Q: The target is a DUF2493 domain-containing protein: MHIGFTGSQGGMTGAQKKVVQKLFESLTLKYPEEGIYLHHGDCVGADTEAHEMARAVGFLIFGHPPSNDSKRAFCEFDEVEEPYDYLYRNTRIVKSCEILIAAPKEYSERVRSGTWSTIRRGRKYKKKVLVVLPDGSVHKDGMLI

The starting minibinder is: MSLADARTRRDRRRARYAERMRRQGRTVRFPDDGAPTLAKYREYRRRLARDPPAELRALAELL

The two are predicted to dock like this:
Amino acid sequence: MHIGFTGSQGGMTGAQKKVVQKLFESLTLKYPEEGIYLHHGDCVGADTEAHEMARAVGFLIFGHPPSNDSKRAFCEFDEVEEPYDYLYRNTRIVKSCEILIAAPKEYSERVRSGTWSTIRRGRKYKKKVLVVLPDGSVHKDGMLI
Amino acid sequence: MSLADARTRRDRRRARYAERMRRQGRTVRFPDDGAPTLAKYREYRRRLARDPPAELRALAELL
Repeated sequence: MHIGFTGSQGGMTGAQKKVVQKLFESLTLKYPEEGIYLHHGDCVGADTEAHEMARAVGFLIFGHPPSNDSKRAFCEFDEVEEPYDYLYRNTRIVKSCEILIAAPKEYSERVRSGTWSTIRRGRKYKKKVLVVLPDGSVHKDGMLI
Repeated sequence: MSLADARTRRDRRRARYAERMRRQGRTVRFPDDGAPTLAKYREYRRRLARDPPAELRALAELL
């Protein structure tokens, strides 16, 4: 099972962290017999927070590092691909996953948001997209769950 | 390249990045990539799978 993650370089809210942890735990229940990969972009902030939570529940980590390393966390990965520019790197995360979990900083879609841009790509490629808003509310394919 | 050599390269890169951020007045925290006692988390996962909280079971059905 392959789970993509995207979020703010400023990190997640406490509410977002609690919900993302519950989502990861629930995925171990849904897929108990298969390995689960978390795919993330190796940035400081939300990527590193999700990385820690994923390691805690026994996920494997697939790294998609950006070619611009100014915001890189340099996490230890189980698997890693070549660095690419932010836009292409984010597209590769989306294409590699079956489920995309996003923790945007903003409550609504923003053109200049990297997280919202990745959400738009997840919808374009018909992936299951879970959006965890700053208050911790979860929207699956645009519907509150 | 060995696993020890890869970890040494990573630690050097993290140190350089942290120093660059410190000069900008910022503090950077890196994840603890040492598995947090894998045996402890494996036991937690086994317990979770045997008797999952109702909230997590309900959430798993929506995913």

What is the site like?

A: It spans a helical face around target K22–L29, hydrophobic strand residues I99 and L130, and an acidic, partly aromatic stretch from F74 to E82. All structures and binding effects here are predictions, not measurements.

Q: What would you anticipate from F30→D/P31→N in the binder?

A: Essentially no predicted change. The start has no reliable pose, and making these loop residues polar doesn't supply one.

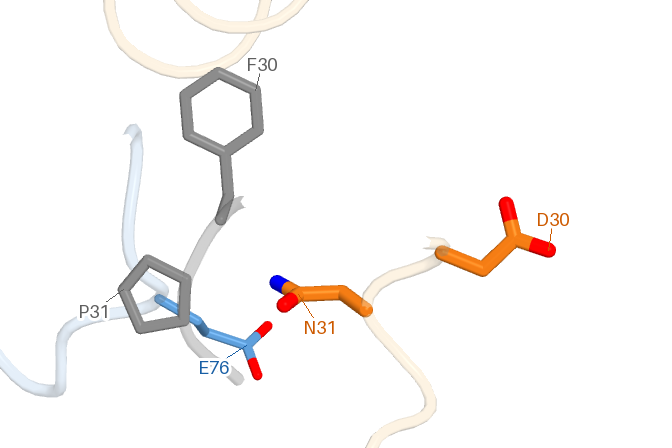
F30→D/P31→N near target E76, with old side chains gray, new ones orange and target residues blue. Dashes in these pictures mark polar contacts in a single prediction; the description keeps to bonds found in a majority of the models.

Q: Weaker or stronger with R57→L/A60→S?

A: Neither, as modelled. Both lie in helix 3, and the binder's placement remains uncertain.

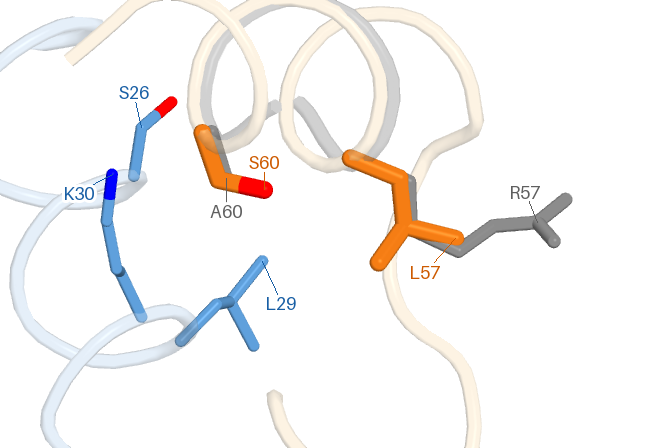
R57→L/A60→S with target S26, L29 and K30.

Q: Would R13→H/F30→L make the binder better?

A: Probably not; it looks unchanged. These helix 1 and loop substitutions leave no trustworthy contacts to interpret.

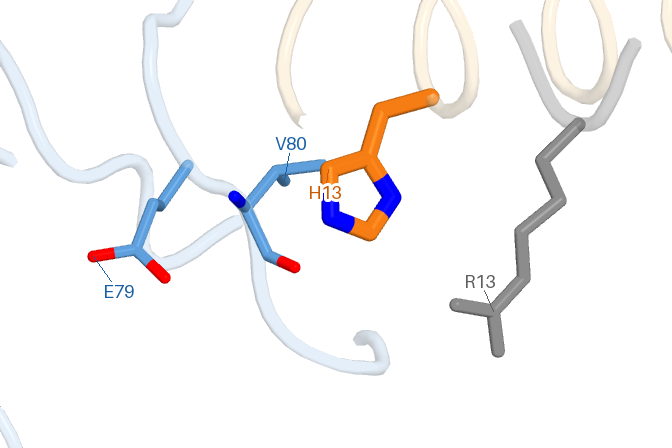
R13→H with target E79 and V80.

Q: Is Y41→N/A60→I predicted to improve on the baseline?

A: No, roughly equal. With helices 2 and 3 altered, the docking is still unresolved, so the start remains the baseline.

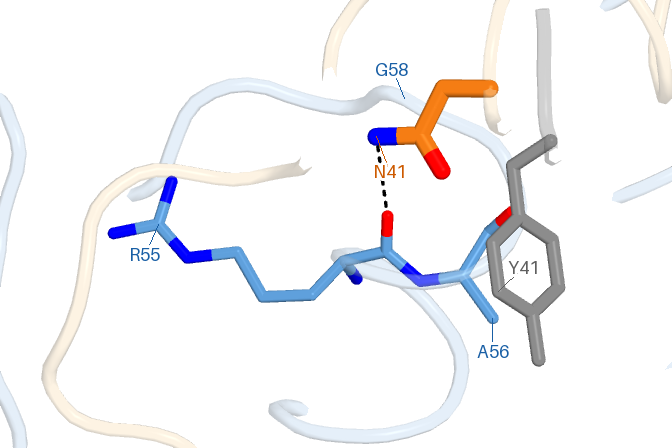
Y41→N with target R55, A56 and G58.

Q: Judge A6→P/R13→N: does predicted binding drop?

A: No, it climbs, and a credible pose appears. In helix 1, P6 rests against target F74, while N13's amide hydrogen-bonds to the target backbone at D69 and R72. Either substitution could be responsible, and both enter the baseline.

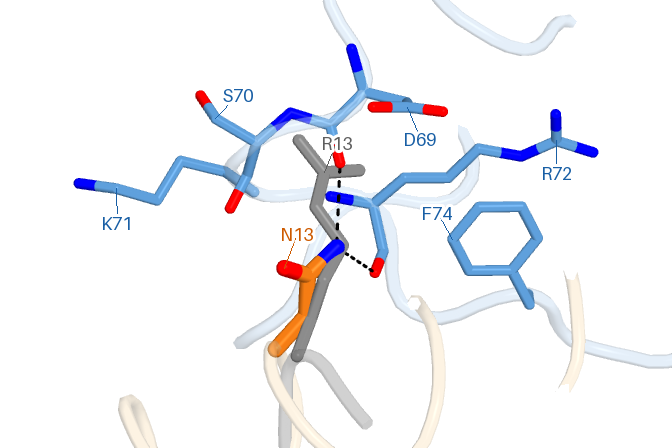
R13→N with target D69, R72 and F74.

Q: What would you expect from G34→D/Y41→N?

A: A large predicted improvement. In helix 2, Y41 lay against target G58; the smaller N41 meets target R55 and A56, hydrogen-bonding to R55's backbone. G34 only grazed the target, and D34 has no stable contact. The binder repositions: P6 leaves target F74, while R10, R14 and Y17 engage target E79, D78 and R72. Y41→N brought no gain in its earlier pairing, so context seems important. Both substitutions carry forward.

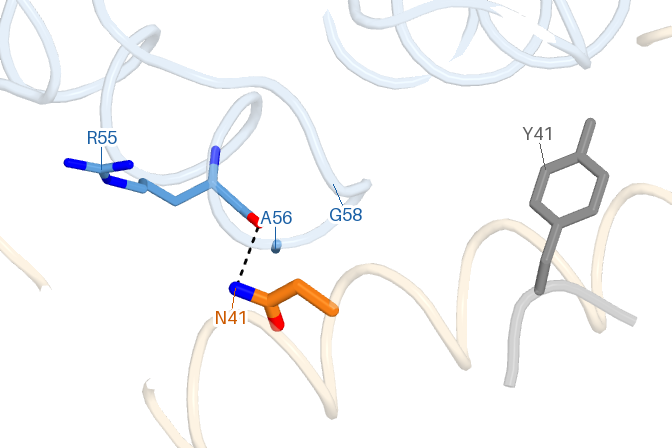
Y41→N with target R55, A56 and G58.

Q: Weaker or stronger with D33→S/A49→E?

A: Stronger in the prediction, making this the baseline. Local contacts don't explain why: loop position 33 stays unengaged, and position 49 in helix 2 still only brushes target L29. Elsewhere, binder P31 and D34 settle against target D78 and L60, and N41 leaves target R55 and A56.

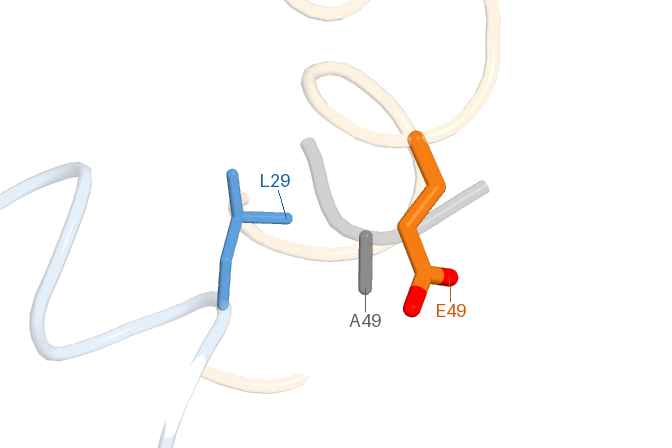
A49→E with target L29.

Q: Would R16→W/L63→P make it better?

A: Probably not; it looks worse. W16 in helix 1 lies against target E82 and P83, where arginine hardly reached. But terminal L63 nestled among target L23, S26, L27, I99 and L130, and proline keeps only I99 of those. Lost hydrophobic packing may outweigh the gain.

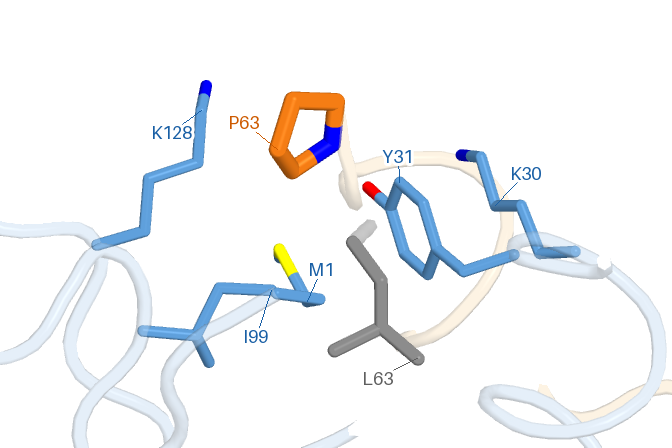
L63→P with target Y31, I99 and K128.

Q: Is N41→I/L48→Q a predicted improvement?

A: No, a large step backward, with no dependable pose left. In the baseline, N41 hydrogen-bonds to target T28 and the V57 backbone, which isoleucine's side chain cannot do. L48 in helix 2 covers target E25, T28 and L29, a patch that polar glutamine may suit less.

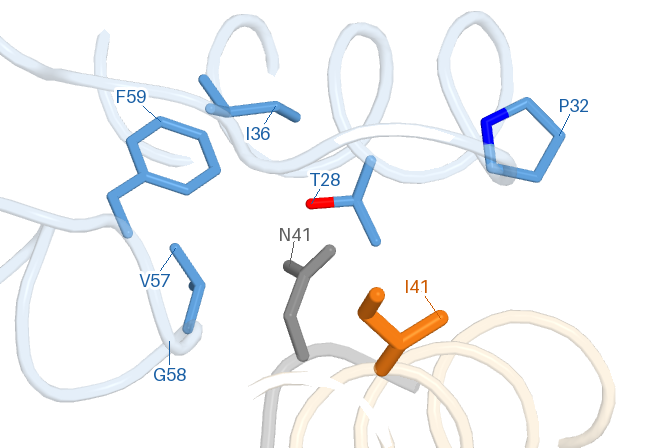
N41→I with target T28, V57 and G58.

Q: Judge R29→K/L63→Y: does binding drop?

A: No, it is predicted to hold steady, and the baseline stays. Loop residue 29 gives up its salt bridge to target E76. Y63 keeps contact with target L27, I99 and L130 and hydrogen-bonds to S26, suggesting that another large side chain fits there.

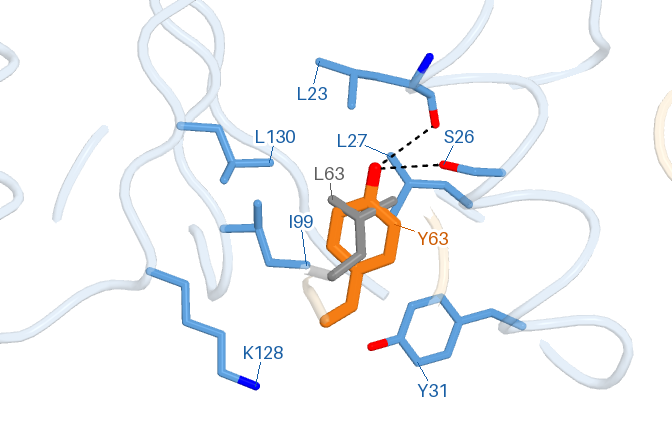
L63→Y with target S26, L27, I99 and L130.

Q: What outcome would you anticipate for E49→D/L63→A?

A: A predicted decline. Position 49 skims target L29 either way, whereas A63 retains only target L27 from leucine's packing partners. An underfilled hydrophobic patch is the likelier cause.

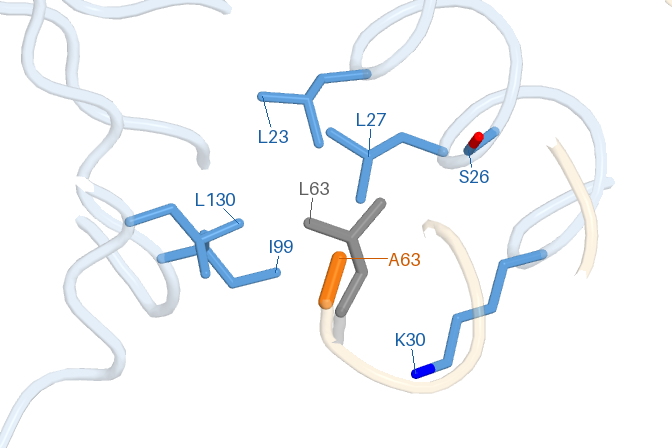
L63→A with target L23, L27, I99 and L130.

Q: Weaker or stronger with R10→E/R45→L?

A: Much weaker, as modelled. R10 in helix 1 formed a salt bridge with target E79; glutamate pairs with target R55 instead, in a shifted pose. R45 in helix 2 hydrogen-bonded to target P32's backbone; leucine just leans on target V57. Reversing a charge beside the acidic stretch plausibly contributes.

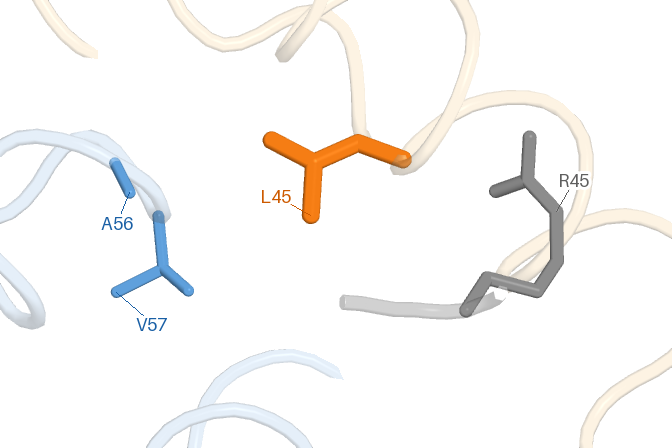
R45→L with target A56 and V57.

Q: Would R29→L/N41→A make a better candidate?

A: Probably not; the prediction is worse. L29 of the binder cannot keep the salt bridge to target E76, and A41 trades asparagine's hydrogen bonds for contact with target A56. That bridge also vanished in the R29→K candidate without net cost, which points toward position 41.

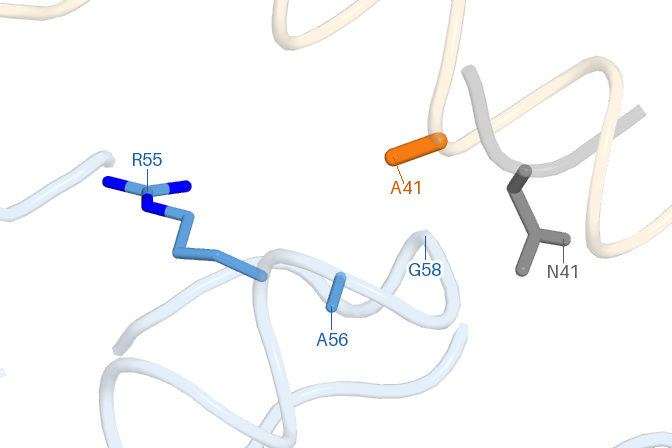
N41→A with target R55, A56 and G58.

Q: Is R26→G/D34→I predicted to beat the baseline?

A: No, a step backward. I34 still touches target L60 and removes a negative charge near target D78, which ought to help. However, glycine loses loop residue R26's contact with target F74 and may loosen the loop, while binder T37 leaves target F59.

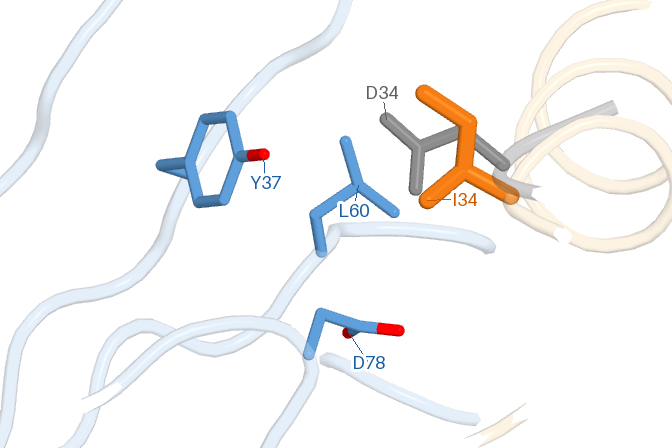
D34→I with target Y37, L60 and D78.

Q: Judge R14→V/E55→P: does predicted binding drop?

A: Yes, sharply, and the pose moves. Valine in helix 1 loses R14's hydrogen bond to target D78's backbone. Proline removes E55's salt bridge with target K22 and may distort helix 3. Their shares of the damage can't be separated.

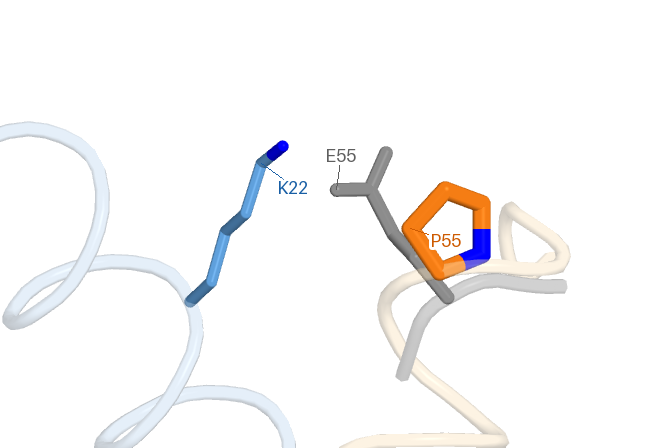
E55→P with target K22.

Q: What would you expect of R14→E/R45→Q?

A: A computed decline. E14 finds no lasting partner, perhaps repelled by the acidic stretch. Q45 stays against target T28 and P32 but loses the backbone hydrogen bond. The binder shifts, and Y17 parts from target R72 and F77.

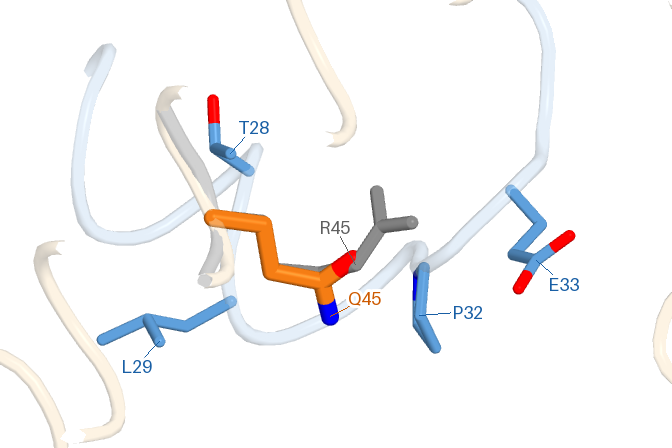
R45→Q with target T28 and P32.

Q: Weaker or stronger with R14→K/Y44→I?

A: Neither, by prediction, so the baseline stands. K14 merely brushes target D78 and V80, suggesting that positive charge matters more here than arginine's hydrogen bond. In helix 2, I44 loses tyrosine's hydrogen bonds to target Q21 and E25 but still covers V57.

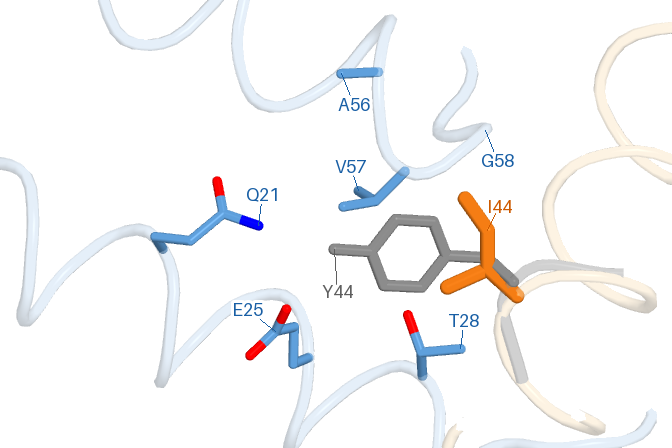
Y44→I with target Q21, E25 and V57.

Q: Would Y17→W/N41→I make the binder better?

A: Probably not; it looks far worse. W17 in helix 1 spreads over target P65, R72, V80 and P83 but lacks tyrosine's hydrogen bond to R72. I41 makes only glancing contacts. Both candidates containing N41→I fare very badly, implicating that substitution without isolating it.

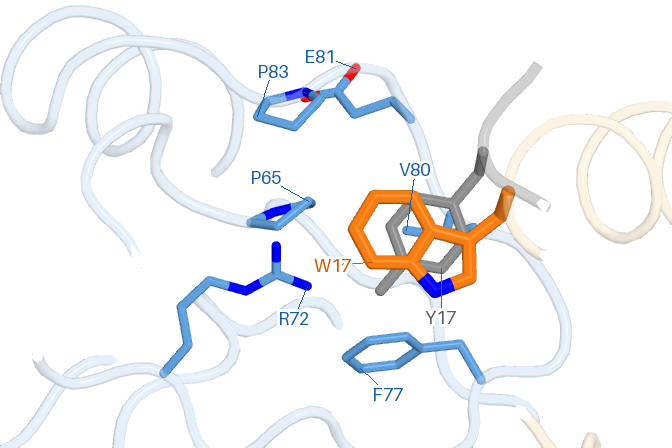
Y17→W with target P65, R72, V80 and P83.

Q: Which design comes out best overall?

A: The one carrying A6→P/R13→N/D33→S/G34→D/Y41→N/A49→E, predicted to bind far better than the start, with a confidently modelled interface: MSLADPRTRRDRNRARYAERMRRQGRTVRFPDSDAPTLAKNREYRRRLERDPPAELRALAELL

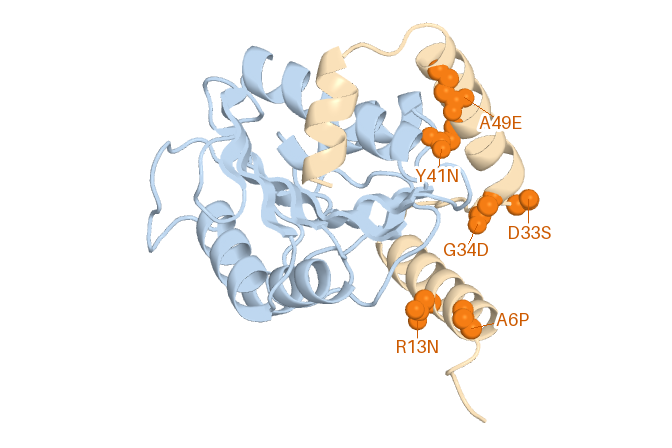
The final complex, with the target pale blue, the binder pale orange and substituted side chains as orange spheres.

Q: What does this target want from a binder?

A: The predictions favor positive side chains at binder positions 10 and 14, facing target E79 and D78, with Y17 and R26 against the neighboring aromatic patch. In helix 2, they favor a compact hydrogen-bonding amide at 41, supported by R45 and hydrophobic L48. Toward the C-terminus, they favor E55 opposite target K22, and a large side chain at 63, leucine or tyrosine, over target L27, I99 and L130.

They disfavor acids at 10 or 14, nonpolar replacements at 41, proline at 55, and proline or alanine at 63. Because the substitutions come in pairs, each single-position preference remains an inference.